# Fitting a nanobody to a Bacillus zinc ribbon protein

A helical surface that mixes aromatic rings with acidic and basic side chains poses a chemical problem: a binder must cover the greasy parts without leaving nearby charges stripped of water and partners. Here that surface belonged to a zinc ribbon domain-containing protein from Bacillus, and the binder was a nanobody. None of these binders was made or assayed; all structures and outcomes were computed.

Target: MKTCAYCGSELASNYCSYCEMNLKPDDILENGQRKKHTLSYEPDPADIYKSTPELLKSKTIELIFLLKYARKYRSDVYNGRVNIYRAKQAGQSNEQLEQFQQDSYKEYEKATRKVWVIENIIADRIGYIPEEINDKFLFAYLNKIEKKQGKLMMMKSRS

Starting nanobody: EVQLVESGGGLVQTGDSLRLSCAASGSLDGSFAMAWFRQAPGKQRELVARVFDLGDTSYADFAKVRFTISRDTAKQTVYLQMSSLRPEDTAVYYCAVLTSYATYWGQGTQVTVSS

The predicted pose of the binder on its target:
């Protein structure tokens, strides 16, 4: 039995009369099933440098992983500037290490803007920006999306 | 601990090309960039090129045209493609990994450019 992925109504065509819309093939499911939103694999940390239009296409759970990665990268770049003095002690101070420090600041700005892009996309979708994204938070999120996707949209029979 | 292994150095003639490689192993937590430095006899160690983990690069003025730094993130390996080599490029070339805690150095590989 073909059903609408949004409202669970039985379908005779690609048009859902309750939703008043034509459905894409992916929105036509069976027996009151819901669309899957599960994550198949953890995103590559390098994906934080996708363009803003590309990031807009990512699932919210993927963006939450990417926000964690982008925040860590920004922090690592920032703290690495502090440790330039240690490199100078090991290899000697010179003008090139000062240029290296300046280039790291430019990278910090770039990373910061990526953090903001990902934060604002998430906020547009869920209404807030997560402040702390640790493994406990991520596991809870993943468990929630898996649990709800098993529940069928079925109306009780009157007969 | 991070360990760095450089390779690709050697003796070449003016105008030749060389490709240096550096493989990093061990714990790379907090790493954000890899770099090449060089040190000629009697001179201070100087930056040649750097690549940030997420792709941005920078070069010393002498290297901007003739050298290219690149990274294979899957292998945690950085490369320095050197072309149009000159005798003044003769130096020990060192690989470095930059992390939030410290900078780690390789033992270096000798590049000698004869006239």
């Amino acid at each position: 039995m073909k059903t609408c992925a949004y409202c669970g109504s039985e379908l005779a065509s690609n048009y859902c009369s309750y939703c008043e819309m034509n459905l894409k093939p992916d929105d036509i499911l069976e027996n009151g099933q819901r669309k899957k939103h599960t994550l198949s694999y953890e995103p590559d940390p390098a994906d934080i440098y996708k363009s803003t239009p590309e990031l807009l296409k990512s699932k919210t759970i993927e963006l939450i992983f990417l926000l964690k990665y982008a925040r860590k990268y920004r922090s690592d770049v920032y703290n690495g500037r502090v440790n330039i003095y240690r490199a100078k002690q090991a290899g000697q101070s010179n003008e090139q290490l000062e240029q290296f420090q300046q280039d790291s600041y430019k990278e910090y700005e770039k990373a910061t803007r990526k953090v903001w892009v990902i934060e604002n996309i998430i906020a547009d979708r869920i209404g807030y920006i997560p402040e702390e994204i640790n493994d406990k938070f991520l596991f809870a999120y993943l468990n929630k999306i898996e649990k709800k996707q098993g529940k069928l949209m079925m109306m009780k029979s009157r007969s | 601990e991070v360990q760095l292994v450089e390779s690709g150095g050697g003796l070449v003639q003016t105008g030749d090309s060389l490709r240096l490689s550096c493989a990093a192993s061990g714990s790379l937590d907090g790493s954000f960039a890899m770099a090449w430095f060089r040190q000629a006899p009697g001179k201070q160690r100087e930056l040649v090129a750097r690549v940030f983990d997420l792709g941005d690069t920078s070069y010393a003025d002498f290297a901007k045209v003739r050298f290219t730094i690149s990274r294979d993130t899957a292998k945690q390996t950085v490369y320095l493609q050197m072309s149009s080599l000159r005798p003044e490029d003769t130096a020990v070339y060192y690989c470095a990994v930059l992390t939030s805690y410290a900078t780690y150095w390789g033992q270096g590989t000798q590049v000698t450019v004869s006239s």

Numbering runs sequentially along each chain, not by an antibody scheme. Each step swapped binder residues in the current lead, the best design so far.

## The CDR1 and CDR3 loops

Step 1 combined Gly30→Tyr, Ser100→Asp and Tyr101→Asp. Ser100 had hydrogen-bonded to target Asp76 and Asn83, while the other two only grazed the surface. The model suggested lower affinity. No reliable pose emerged, though new acids near target Asp76 may have been repelled.

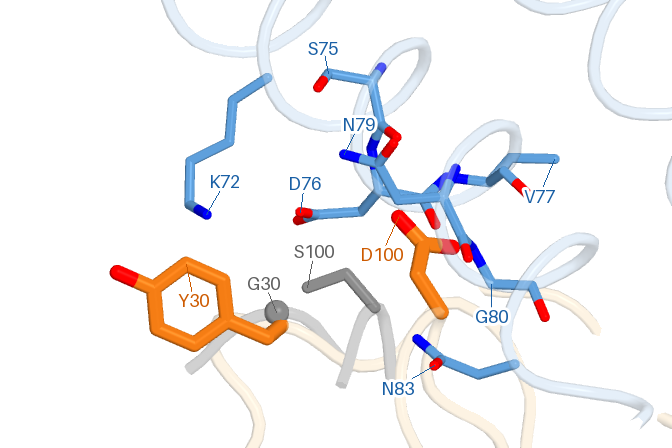
Ser100→Asp and Gly30→Tyr on the earlier pose near target Lys72, Asp76 and Asn83, with old side chains gray, new ones orange and target residues blue. Only one of the repeated predictions is pictured each time, with dashes for its possible hydrogen bonds; a bond that most other predictions lack is treated as absent in the text.

Step 2 made Asp29→Thr, Leu98→Tyr and Tyr101→Ser. On the target, Asp29 had salt-bridged Lys72, Leu98 had rested on Phe100, and Tyr101 had brushed Asn83 and Arg86. According to the prediction, this binder held on far better, and it became the current lead. The salt bridge disappeared, Tyr98 lay against target Phe100, and Ser101's backbone hydrogen-bonded to target Asn83. Aromatic packing may have helped, but no swap was tested alone.

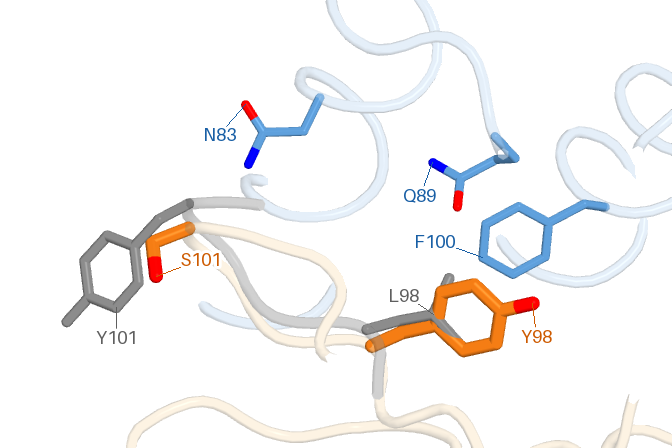
Leu98→Tyr and Tyr101→Ser with target Asn83 and Phe100.

Step 3, Phe32→Gln, replaced a ring nestled among target Tyr73, Val77, Gly80 and Phe100. With it in place, the binder was expected to bind far worse. It could not be positioned confidently; a polar amide probably filled this hydrophobic patch poorly.

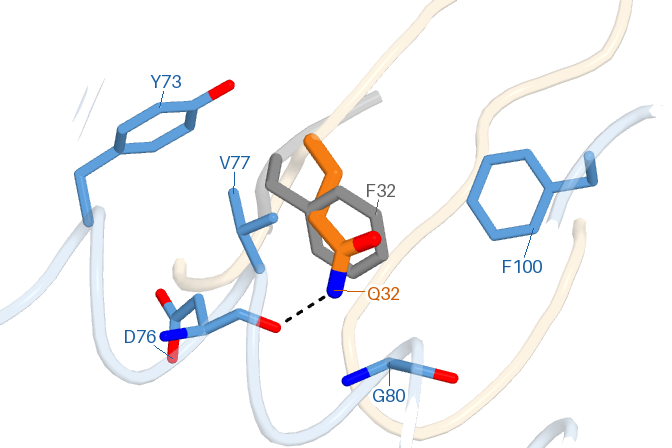
Phe32→Gln with target Tyr73, Val77, Gly80 and Phe100.

Step 4, Gly30→Pro, changed a residue that skimmed target Lys72 and Asp76. The model put affinity far lower. Proline still brushed Asp76, but the pose shifted, perhaps because the loop needed glycine's small size or backbone freedom.

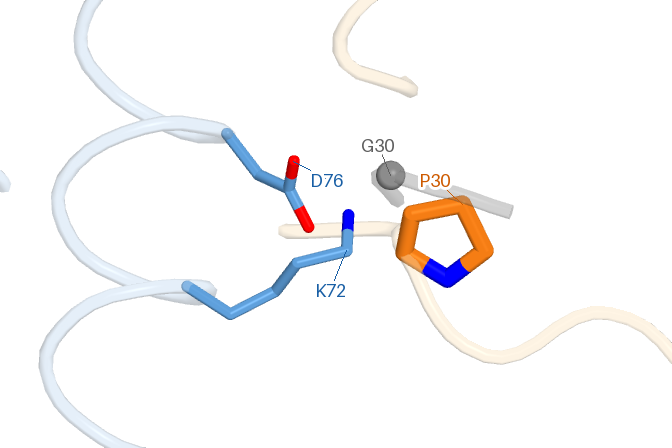
Gly30→Pro with target Lys72 and Asp76.

## CDR2 and the helices facing it

Step 5, Asp53→Gly, removed a side chain lying against target Tyr49 and Tyr73. By the prediction, the binder held on about equally well, so the current lead stayed. Glycine's backbone hydrogen-bonded to target Tyr73 and Glu107, possibly offsetting the lost packing.

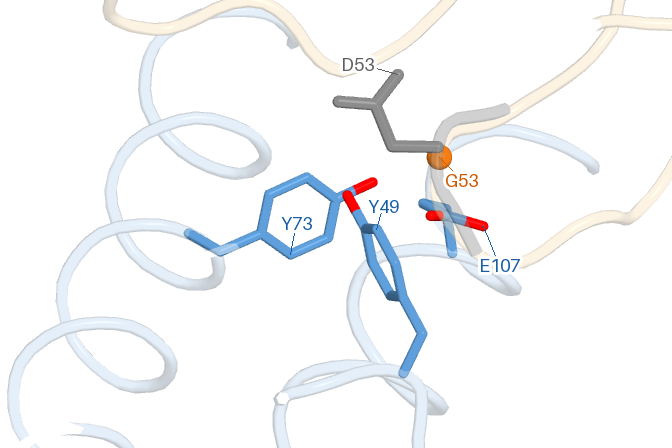
Asp53→Gly with target Tyr49, Tyr73 and Glu107.

Step 6 tried Asp53→Ile against the same tyrosines. Expected binding was about the same, and the swap was not kept. Isoleucine packed against both rings and made backbone hydrogen bonds to target Tyr49 and Glu107, while CDR3 lost its bonds to target Asn83. This position apparently tolerated quite different side chains.

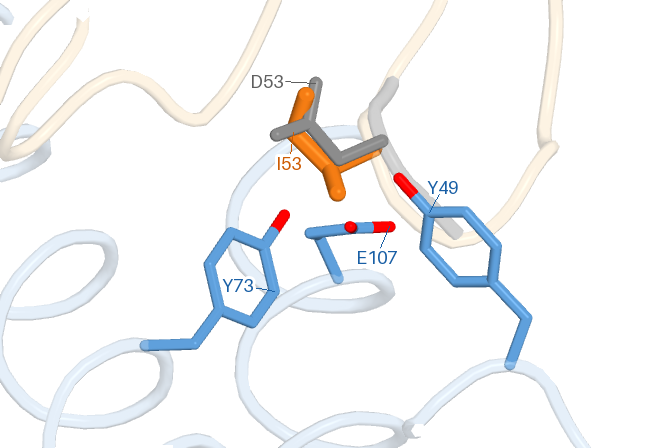
Asp53→Ile with target Tyr49, Tyr73 and Glu107.

Step 7 combined Gly30→Thr, at the interface's edge, with Leu54→Tyr and Asp56→Glu. Leu54 had fitted among target Tyr49, Tyr73, Glu107, Lys110 and Ala111; Asp56 had salt-bridged target Lys106 and Lys110. The model suggested much lower affinity. Without a dependable pose, crowding of the leucine's niche was only one possible cause.

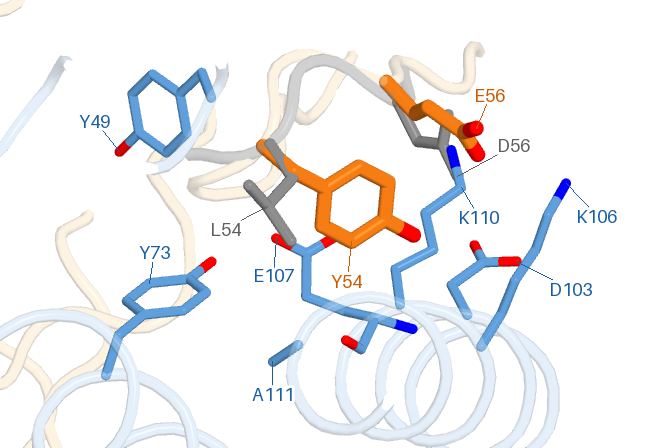
Leu54→Tyr and Asp56→Glu on the earlier pose, with target Tyr49, Tyr73, Glu107 and Lys110.

Step 8 made Leu54→Thr in that niche, Ser58→Tyr at a hydrogen bond to target Asp103, and Tyr98→Leu against target Phe100. According to the prediction, the grip weakened greatly. No trustworthy pose remained, and lost packing or a lost hydrogen bond could have contributed.

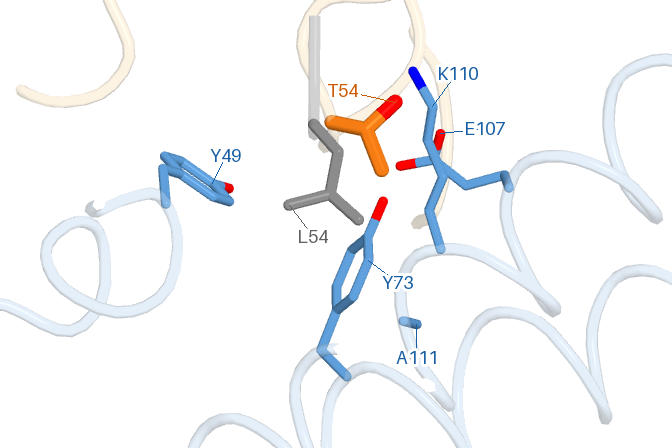
Leu54→Thr on the earlier pose, with target Tyr49, Tyr73 and Ala111.

Step 9, Asp56→Thr, replaced an acid that paired with the two target lysines but also sat near target Glu107. With threonine in place, binding was expected to improve, and this became the current lead. Thr56 hydrogen-bonded to target Glu107 and Lys110 and packed against Asp103 and Lys106. A neutral hydroxyl can partner either charge, so relief from repulsion may have outweighed the lost salt bridges.

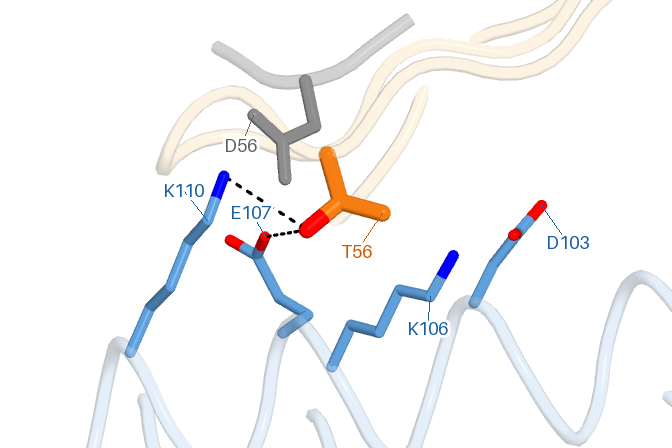
Asp56→Thr with target Asp103, Lys106, Glu107 and Lys110.

Step 10 combined Arg50→Phe, Phe52→Leu and Leu54→Gly. Arg50 had salt-bridged target Asp103, Phe52 had covered target Phe100, Asp103, Ser104 and Glu107, and Leu54 had filled its niche. Modelled affinity fell sharply. The binder found no convincing pose, probably because it lost a charge pair and much packing together.

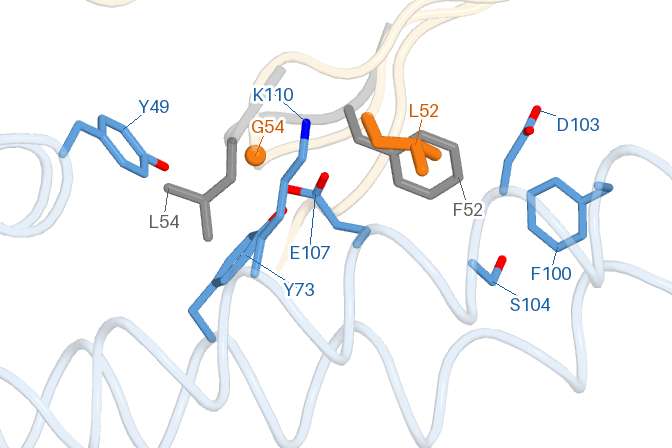
Phe52→Leu and Leu54→Gly on the earlier pose, with target Tyr73, Phe100 and Glu107.

## Around target Lys72, Asp76 and Asp103

Step 11, Thr29→Asp, restored the original residue where threonine hardly reached target Lys72. The predicted hold was essentially unchanged, and threonine stayed. The salt bridge returned, but such pairs often gain little over contact with water. This hinted that step 2 owed its gain to the CDR3 swaps.

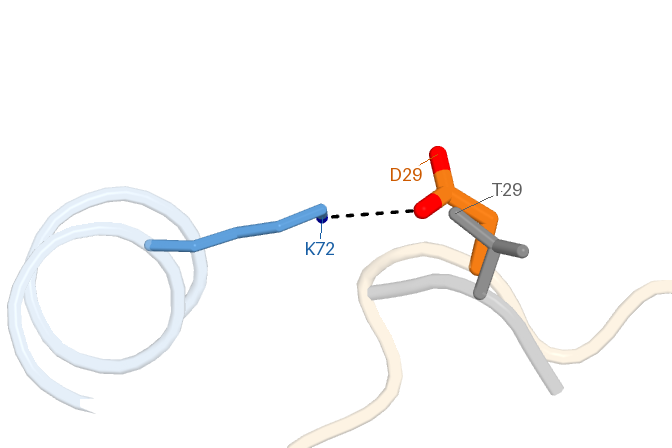
Thr29→Asp with target Lys72.

Step 12 made Ser31→Val, Phe52→Tyr and Ser100→Arg. On the target, Ser31 had grazed Tyr73, Phe52 had covered the helix around Asp103, and Ser100 had leaned on Asp76. With these swaps, the binder was expected to bind better, and it became the current lead.

Tyr52 hydrogen-bonded to target Asp103 and the backbone of Ser104. Arg100 salt-bridged target Asp76 and hydrogen-bonded to Ser75, despite the like charge of nearby Lys72. Val31 still made only glancing contact, so the new polar bonds were the likelier cause, though none was isolated.

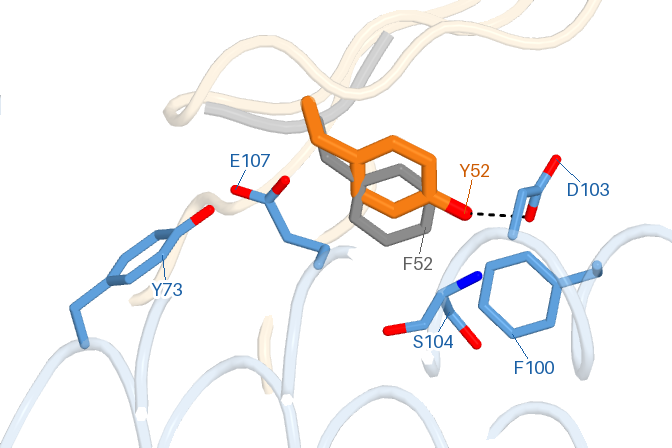
Phe52→Tyr with target Asp103, Ser104 and Glu107.

## The base and tip of CDR2

Step 13 combined Gly30→Asn, Leu54→Glu and Gly55→Tyr. Leu54 had occupied its niche, while Gly30 skimmed target Lys72 and Asp76, and Gly55 target Glu107 and Lys110. The model suggested far lower affinity. The binder sat differently, with Tyr55 on target Lys72 and no stable contact from Asn30 or Glu54. An acid plausibly suited neither the niche's rings nor its glutamate.

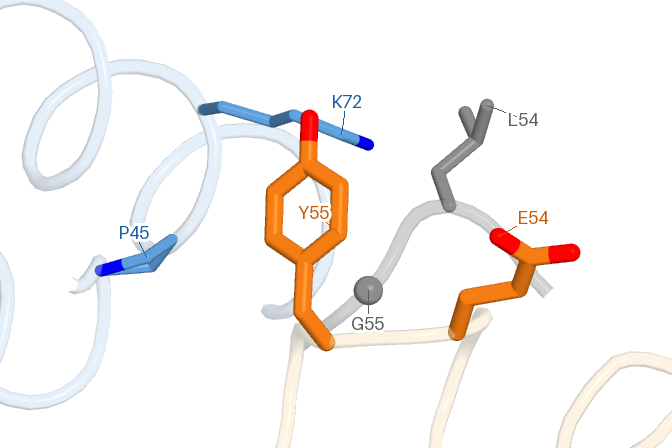
Leu54→Glu and Gly55→Tyr near target Pro45 and Lys72, with the old binder laid onto the new pose.

Step 14 made Arg50→Ala, Asp53→Trp and Gly55→Trp. Arg50 had engaged target Phe100 and Asp103, Asp53 had bonded to target Tyr49 and Tyr73, and Gly55 had touched little. According to the prediction, the binder held on far worse. Trp53 met target Ala46 and Tyr73, and Trp55 grazed target Lys110, but Ala50 made no lasting contact and Tyr52 lost its hydrogen bond to target Asp103. Depriving that acid of partners may have been costly.

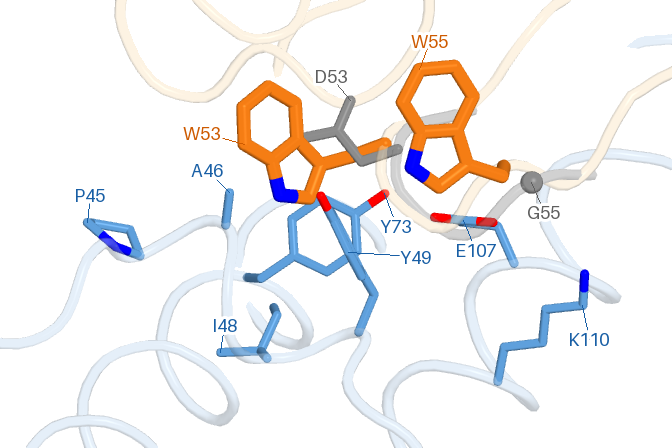
Asp53→Trp and Gly55→Trp with target Ala46, Tyr73 and Lys110.

Step 15 changed the same arginine alone, as Arg50→Lys. With lysine in place, expected binding was far weaker. Lysine kept the salt bridge and packing, and contacts elsewhere were both gained and lost, so the contacts did not readily explain the drop. Arginine's broad, flat guanidinium group may have mattered beyond its charge.

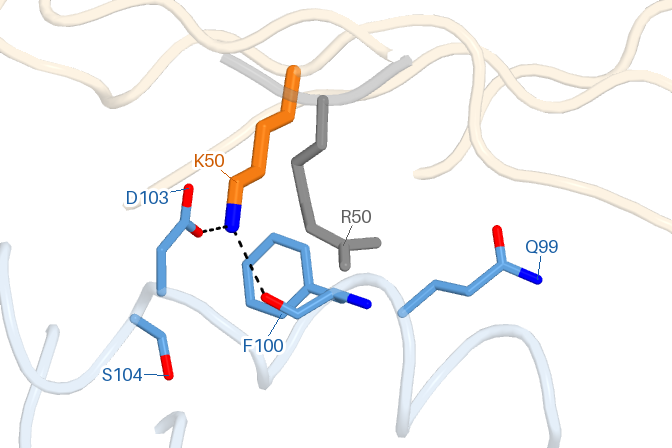
Arg50→Lys with target Phe100 and Asp103.

Step 16 combined Val31→Ser, Leu54→Trp and Tyr59→Asp. Leu54 had sat in its niche, while Val31 and Tyr59 brushed target Tyr73 and Gln99, respectively. The model suggested lower affinity. In a different pose, Trp54 lay on target Tyr73, Val77 and Gly80, previously covered by binder Phe32, while Ser31 and Asp59 touched little or nothing. Tryptophan was perhaps too large for the leucine's place.

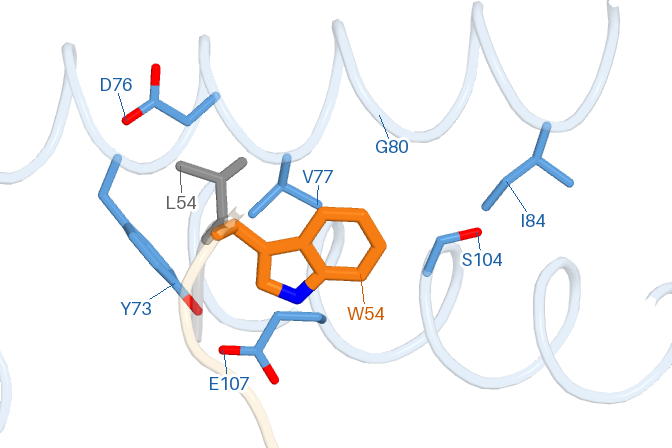
Leu54→Trp near target Tyr73, Val77 and Gly80, with the old binder laid onto the new pose.

## The whole interface

The best design came from step 12 and was predicted to bind far better than the start, with a confidently modelled interface. It carried Asp29→Thr, Ser31→Val, Phe52→Tyr, Asp56→Thr, Leu98→Tyr, Ser100→Arg and Tyr101→Ser.

Final nanobody: EVQLVESGGGLVQTGDSLRLSCAASGSLTGVFAMAWFRQAPGKQRELVARVYDLGTTSYADFAKVRFTISRDTAKQTVYLQMSSLRPEDTAVYYCAVYTRSATYWGQGTQVTVSS

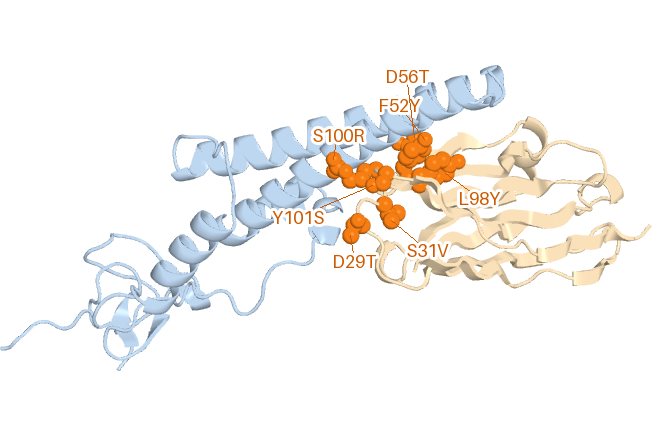
The final complex, with the target pale blue, the binder pale orange and side chains that differ from the start as orange spheres.

The predictions favored hydrophobic anchors flanked by well-matched polar groups. On the binder, that meant Phe32 on the greasy patch, Leu54 beside the target's tyrosines, Arg50 facing target Asp103, and neutral Thr56 among mixed charges. Binder Tyr52, Tyr98 and Arg100 offered hydrogen bonds, aromatic packing and a salt bridge, although each arrived with other swaps. Positions 29 and 53 allowed some latitude.

The predictions disfavored polar glutamine at binder position 32, proline at 30 and even lysine at 50. Every variant replacing Leu54 also lost predicted affinity, as did the one adding acids to CDR3, though always alongside other swaps.